Researcher: The target is the ASC-1 transcription coactivator from Zitchvirus: MTNWKINLTDTEYATFARTEQQTLIRPRFDVQRGDGAAIYRDGTWMAGLEVIHVAQNVPGVEAGHLVITFRNRRLESTQRVADSYRERVGHLDRSNAALRGQITRLRNRLAATVTPS

The starting binder is an antibody Fv: VH: EVQLVESGGGLVQPGGSLRLSCAASGFTFSDYYMNWVRQAPGKGLEWVGEIRTKKFSYTTHYAESVKGRFTISRDDSKNSLYLQMNSLKTEDTAVYYCARGIVSAKEIQRMSDDGMPWGQGTTVTVSS VL: DIVMTQTPLSLSVTPGQPASISCKSSQSSPDDALKMFLNWVLQKPGQSPQRLIYEASKRDSGVPDRFSGSGSGTDFTLKISRVEAEDVGVYYCMQNLNHITFGQGTKLEIK

In silico complex, binder last:
Amino acid sequence: MTNWKINLTDTEYATFARTEQQTLIRPRFDVQRGDGAAIYRDGTWMAGLEVIHVAQNVPGVEAGHLVITFRNRRLESTQRVADSYRERVGHLDRSNAALRGQITRLRNRLAATVTPS
Amino acid sequence: EVQLVESGGGLVQPGGSLRLSCAASGFTFSDYYMNWVRQAPGKGLEWVGEIRTKKFSYTTHYAESVKGRFTISRDDSKNSLYLQMNSLKTEDTAVYYCARGIVSAKEIQRMSDDGMPWGQGTTVTVSS
Amino acid sequence: DIVMTQTPLSLSVTPGQPASISCKSSQSSPDDALKMFLNWVLQKPGQSPQRLIYEASKRDSGVPDRFSGSGSGTDFTLKISRVEAEDVGVYYCMQNLNHITFGQGTKLEIK
């Protein structure tokens, strides 16, 4: 496993960051699946990513170039946010149920006071 | 063989100015970020700043302790790195080293190859 | 800026005994990226600093296997399994994830 520094210009990074699959097209180098990559934007560190796929000889891609796919951080981030919201909804549901229970208890006490058995 | 040779150190009074040079050989100088690092007598290593390559517009970054007073520049045609030091303080007394940084003409660098060759240093003494 | 804090700042060791140096960063990095950029550097008396360990745990070329690095997150450790006389000097942890910052240094001496 090899770790790489990959330094993108500001413009290159903007395109890379918008990609649905985080991918780069680069001239051949010794990158392999499982390698790590520190992604820089004009020399400022932005992200640490894992190489999950390396493709050669891709139709429509310049000869001698690789298409490198990294772990999709946008999907992982979106899933983390969704999980956070799911947990928050669960908390609210439990709180709501507890409050409804308190209301029921108070109503029962009031009813017992008005019509004593 | 990678070589970095600093020069231009000397004795200067507080408030004075001094310009340091670093001559590089044994590698393609224009491909690399370059750094200045200093070490005050009996103290630890302190990063001073960096200068990037032409591809990244020769952007510079500085430690807070020197920002506004020091200027890093380079001349790729002469394989030379420079540090212009103005408004010198006694706290700036140190051995100054130049050090090689990140490879920019290869947008991609293997981290095992990210060694930091250092020069022998040049001594700056700021004293009245 | 990422501040690197070393402990201890001075270490006296009997030859043949182990030594351990701790380095703690002021900030964690997302995805544990600091581990990839954590270095240990040795400055022997009268010499320029030289890298021993890169990527927190990988020995640089020519570094004896008695040196080992470990750690993740904000906590990193350099260990010397059996200290020798040639190991004297000042050890620095250094990060180059965002610019360069050094720990304060740990001076290793022989008892």

Where does it sit on the target?

Modeller: Every structure and binding effect here is computed, not measured. Numbering runs sequentially along each chain rather than by an antibody scheme, and binder residues carry VH or VL.

CDR-H3 pairs with a target strand through backbone hydrogen bonds to Asn3, Lys5 and Asn7. CDR-H1 and CDR-H2 meet the target loop at Asp42 and Gly43, while VL gathers around the target's Trp45 and also reaches Asn3. We compare each variant with the template, the best design so far.

Researcher: Suppose someone makes VL Asp31→Asn, in CDR-L1. Is that an upgrade for binding?

Modeller: No, it is predicted to be more of a wash. The aspartate only grazes the target's Gly48 and Arg73. The neutral amide hydrogen-bonds to Asn72 and the Gly48 backbone and rests against Arg73, but these added contacts bring no clear benefit. The template keeps aspartate.

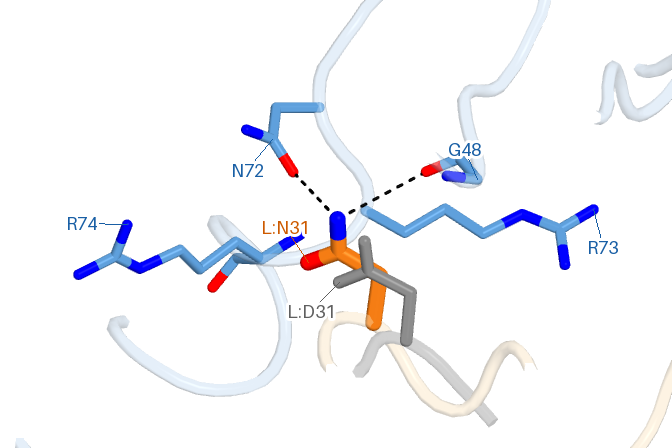
VL Asp31→Asn, with the old side chain in gray, the new one in orange and target Gly48, Asn72, Arg73 and Arg74 in blue. Only one of the repeated predictions is pictured each time, with dashes for its possible hydrogen bonds; a bond that most other predictions lack is treated as absent in the text.

Researcher: Is the VH Arg52→Asn variant, in CDR-H2, a poorer binder than the template?

Modeller: Yes, it is modelled as poorer. Arginine hydrogen-bonds to the backbone of target Asp42 and lies against Gly43. With asparagine, no reliable pose emerges. The shorter side chain probably cannot reach that loop.

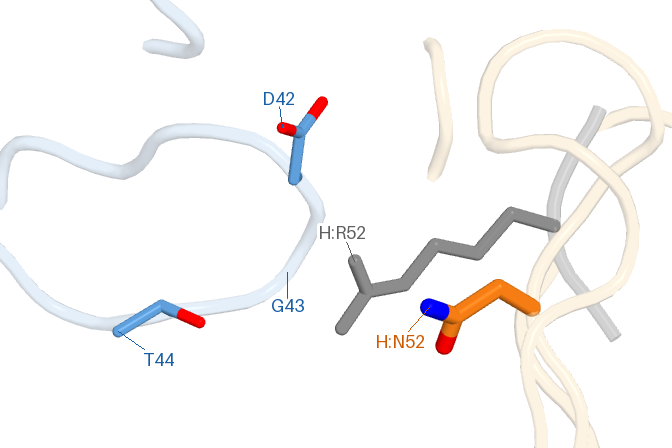
VH Arg52→Asn beside target Asp42, Gly43 and Thr44.

Researcher: What does VH Gln109→Tyr, in CDR-H3, do to affinity?

Modeller: It reduces predicted affinity. Glutamine pairs backbone to backbone with target Lys5, and the tyrosine variant cannot be placed with confidence. Tyrosine has the same backbone groups, so that bond alone doesn't explain the loss. Its ring may fit poorly beside the paired strands.

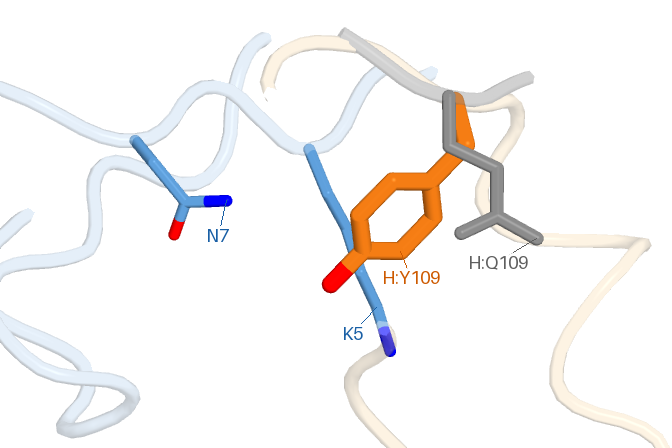
VH Gln109→Tyr with target Lys5 and Asn7.

Researcher: Would swapping in VH Arg110→Gly, next along the loop, be an upgrade?

Modeller: No, a predicted downgrade. Arginine lies against the target's Thr2 and Trp4 and forms a salt bridge with Asp30. Glycine has no side chain for either job and may loosen the loop. The variant's pose is uncertain.

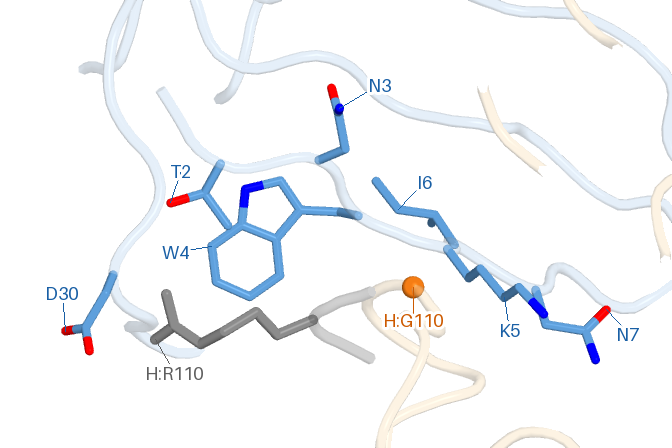
VH Arg110→Gly laid onto the template's pose, with target Thr2 through Asn7 and Asp30.

Researcher: Does VH Arg110→Phe make a poorer binder than the template?

Modeller: Yes, in the prediction, and its placement is unresolved. An aromatic ring could in principle pack against target Trp4, but it offers Asp30 no positive charge. Bulk alone seems not to replace arginine.

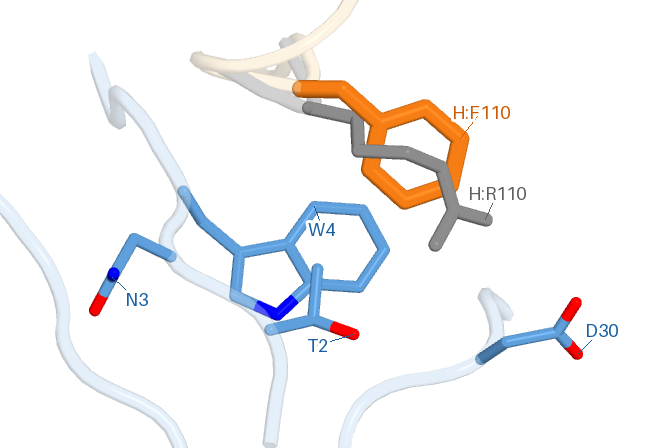
VH Arg110→Phe with target Thr2, Asn3, Trp4 and Asp30.

Researcher: How does VH Asp114→Val, also in CDR-H3, affect affinity?

Modeller: It leaves computed affinity about the same. Aspartate both touches target Lys5 and forms a salt bridge with it, whereas valine keeps only the packing. That suggests the salt bridge adds little overall, perhaps because pairing charges means stripping water from them. The template is unchanged.

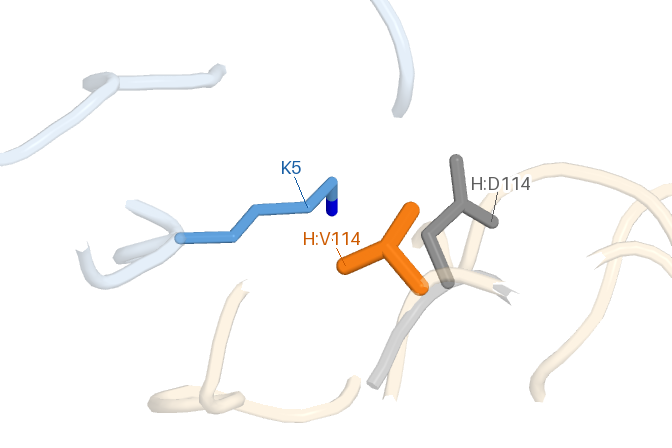
VH Asp114→Val beside target Lys5, with the template laid onto the variant's pose.

Researcher: Suppose the mutation is VH Asp114→Arg. Is that an upgrade?

Modeller: No, it is modelled as a downgrade, with no dependable pose. A long, positive side chain replaces the acid beside target Lys5. Since valine is tolerated, repulsion or crowding is a likelier cause than the missing salt bridge.

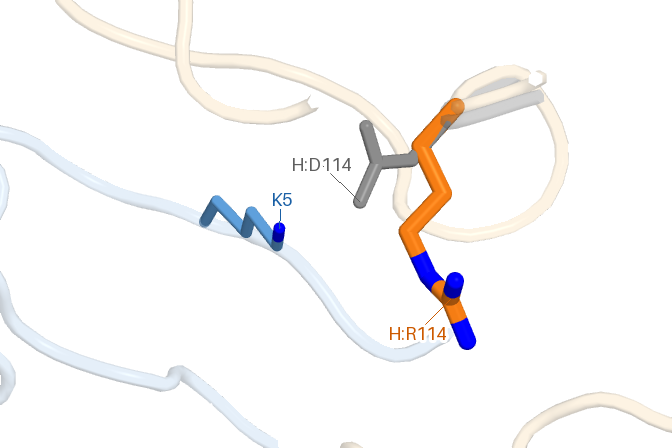
VH Asp114→Arg beside target Lys5.

Researcher: Is the VH Arg110→His variant a poorer binder?

Modeller: Yes, it is expected to bind less well, and no clear bound arrangement appears. Histidine is shorter than arginine and mostly uncharged at neutral pH, so it probably cannot both cover target Trp4 and pair with Asp30.

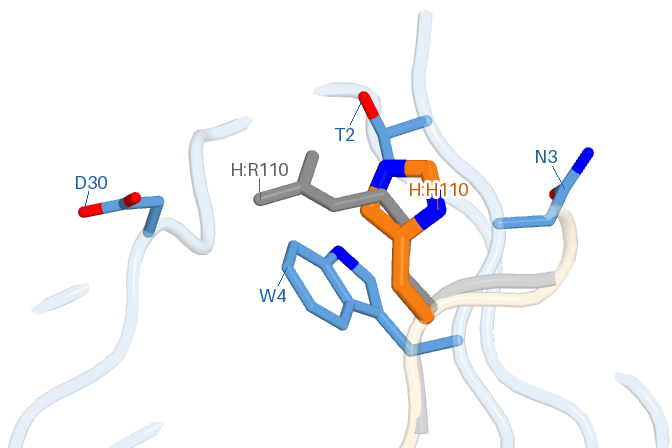
VH Arg110→His with target Thr2, Asn3, Trp4 and Asp30.

Researcher: What does VH Arg110→Gln do to affinity?

Modeller: It lowers modelled affinity, again leaving the pose in doubt. Glutamine is flexible and polar but cannot form the salt bridge to target Asp30. Taken with glycine, phenylalanine and histidine, it suggests that this position needs arginine's combination of reach and charge.

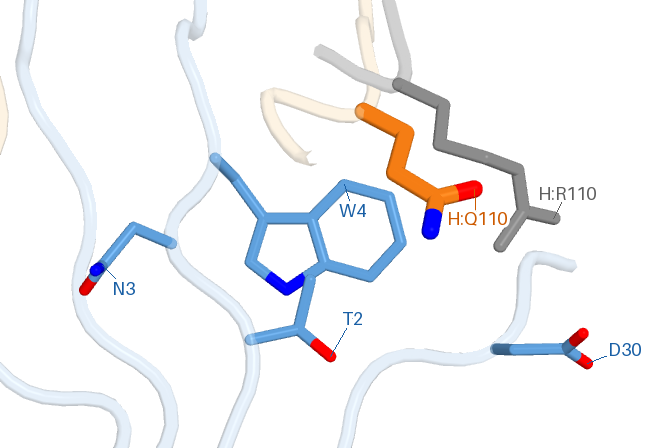
VH Arg110→Gln with target Thr2, Asn3, Trp4 and Asp30.

Researcher: Would VH Met111→Asp, in CDR-H3, be an upgrade?

Modeller: No, a computed downgrade. Methionine pairs its backbone with target Asn3 and packs along Asn3, Trp4 and Lys5. The aspartate variant finds no convincing pose. A short, charged group likely loses that packing and is costly to bury, even near a lysine.

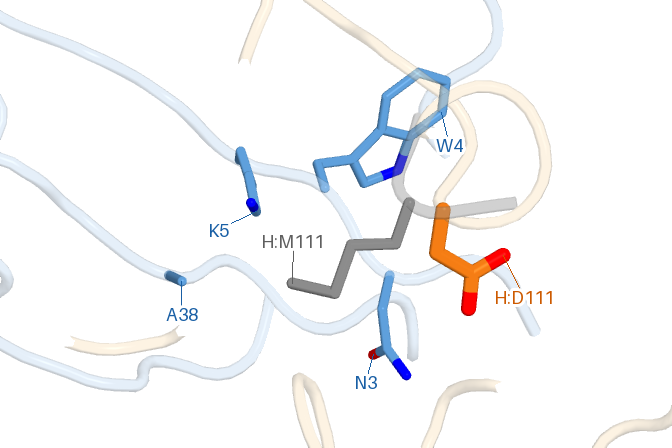
VH Met111→Asp laid onto the template's pose, with target Asn3, Trp4, Lys5 and Ala38.

Researcher: Is VL Glu55→Lys, in CDR-L2, a poorer binder than the template?

Modeller: Yes, it is predicted to be poorer. Glutamate sits against target Asn3 and hydrogen-bonds to it. Lysine reverses the charge and replaces a hydrogen-bond acceptor with a donor, which may break that contact, though the pose is too uncertain to tell.

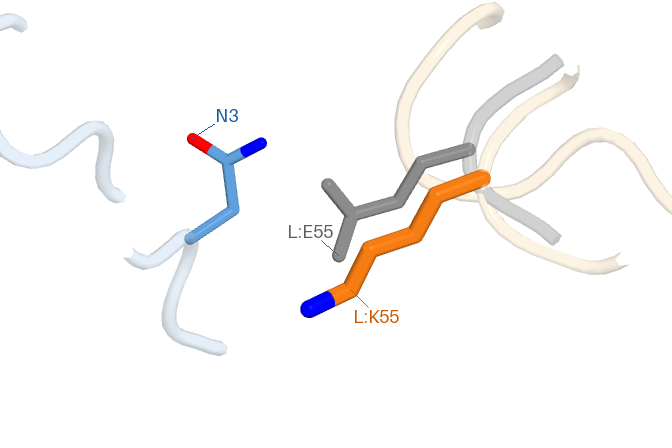
VL Glu55→Lys laid onto the template's pose, beside target Asn3.

Researcher: What happens to affinity with VH Val103→Asn, in CDR-H3?

Modeller: Predicted affinity rises, and this variant becomes the template. Valine has no consistent target contact, and asparagine only brushes Lys5. Elsewhere, VH Gln109 now packs against target Lys5, VL Asp31 hydrogen-bonds to the backbone of target Gly48, and VL Met36 meets target Ala37. The direct contact explains little, so the polar side chain may act by helping the loop settle.

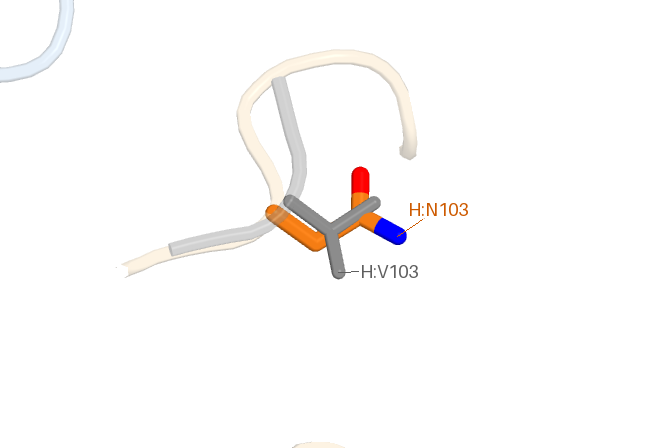
VH Val103→Asn, with the earlier binder laid onto the variant's pose and no target residue near enough to draw.

Researcher: Suppose someone adds VH Ile108→Tyr, in the same loop. Is that an upgrade?

Modeller: No, a modelled downgrade. Isoleucine nestles against the target's Trp4, Arg26 and Phe29. Tyrosine keeps both aromatic contacts but loses the packing on Arg26, although VH Glu107 gains a backbone hydrogen bond to that residue. The compact, branched side chain seems to fit this patch better, and it stays.

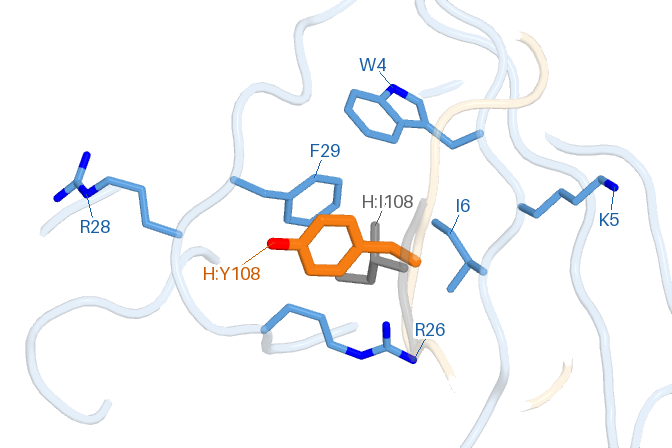
VH Ile108→Tyr among target residues including Trp4, Arg26 and Phe29.

Researcher: Is the VL Leu97→Trp variant, in CDR-L3, a poorer binder?

Modeller: No, it is predicted to bind better, and the mutation joins VH Asn103 in the template. Both side chains contact target Trp45, but the broad indole plausibly covers it more fully. CDR-L1 also gains packing relative to the previous template: VL Pro30 against target Trp45, VL Asp31 against target Gly48, and VL Met36 against target Gly36.

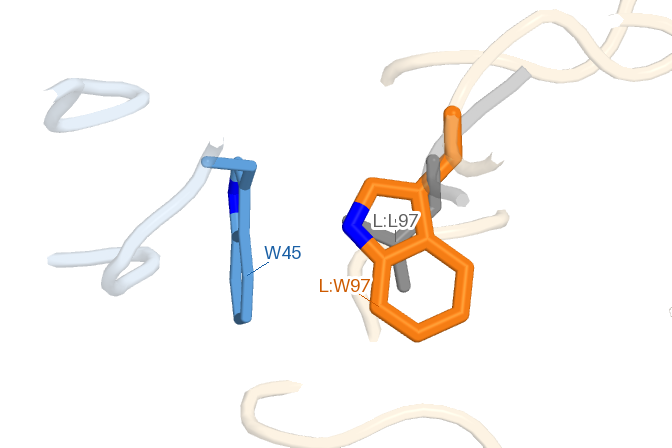
VL Leu97→Trp beside target Trp45.

Researcher: What does VH Ser104→Leu, in CDR-H3, do to affinity?

Modeller: It raises computed affinity and is carried forward. Serine makes no lasting target contact. Leucine packs against the target's Lys5, Tyr40 and Gly43, and its backbone hydrogen-bonds to Asn7. VH Arg52 gains hydrogen bonds to target Thr44 and the Gly43 backbone, and VH Ile102 meets target Tyr40, while VH Gln109 loses its packing against target Lys5. Leucine probably fills a partly nonpolar space that serine leaves open.

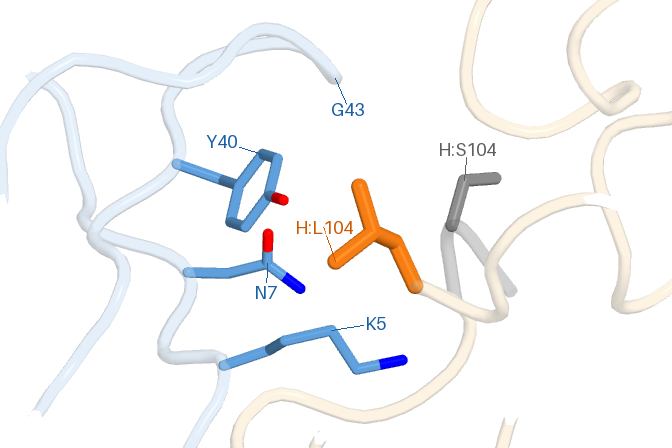
VH Ser104→Leu with target Lys5, Asn7, Tyr40 and Gly43.

Researcher: Which design is best overall?

Modeller: The one combining VH Val103→Asn, VH Ser104→Leu and VL Leu97→Trp. It is predicted to bind far better than the start, with a confidently modelled interface. Its sequence is: VH: EVQLVESGGGLVQPGGSLRLSCAASGFTFSDYYMNWVRQAPGKGLEWVGEIRTKKFSYTTHYAESVKGRFTISRDDSKNSLYLQMNSLKTEDTAVYYCARGINLAKEIQRMSDDGMPWGQGTTVTVSS VL: DIVMTQTPLSLSVTPGQPASISCKSSQSSPDDALKMFLNWVLQKPGQSPQRLIYEASKRDSGVPDRFSGSGSGTDFTLKISRVEAEDVGVYYCMQNWNHITFGQGTKLEIK

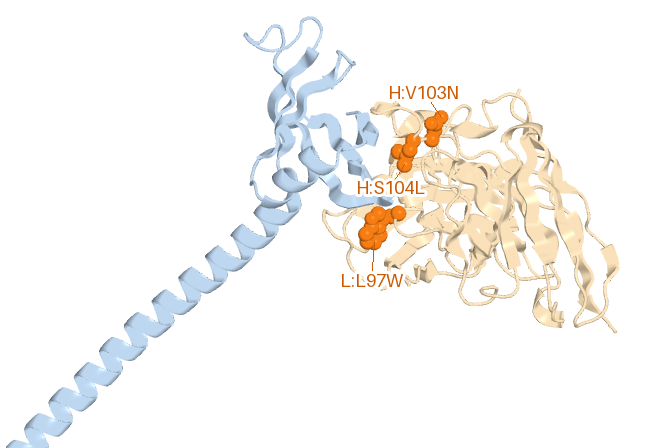
The final complex, with the target in pale blue, the binder in pale orange and side chains that differ from the start as orange spheres.

Researcher: What does this target want from a binder?

Modeller: The predictions favor a CDR-H3 that pairs with the target strand through the backbones of VH Glu107, VH Gln109 and VH Met111. Around that pairing, they favor compact, hydrophobic VH Ile108, long, positive VH Arg110 toward target Asp30, and flexible, nonpolar VH Met111. Polar VH Asn103 appears to help indirectly, while hydrophobic VH Leu104 covers target Lys5 and Tyr40.

Beyond that loop, they favor a long hydrogen-bond donor at VH 52, an acceptor at VL 55 for target Asn3, and a broad aromatic at VL 97 against target Trp45. In the starting design, VL 31 tolerates asparagine and VH 114 tolerates valine.

They disfavor tyrosine at VH 108 or VH 109, aspartate at VH 111, positive charge at VH 114 or VL 55, and shorter, neutral replacements for VH Arg52 or VH Arg110.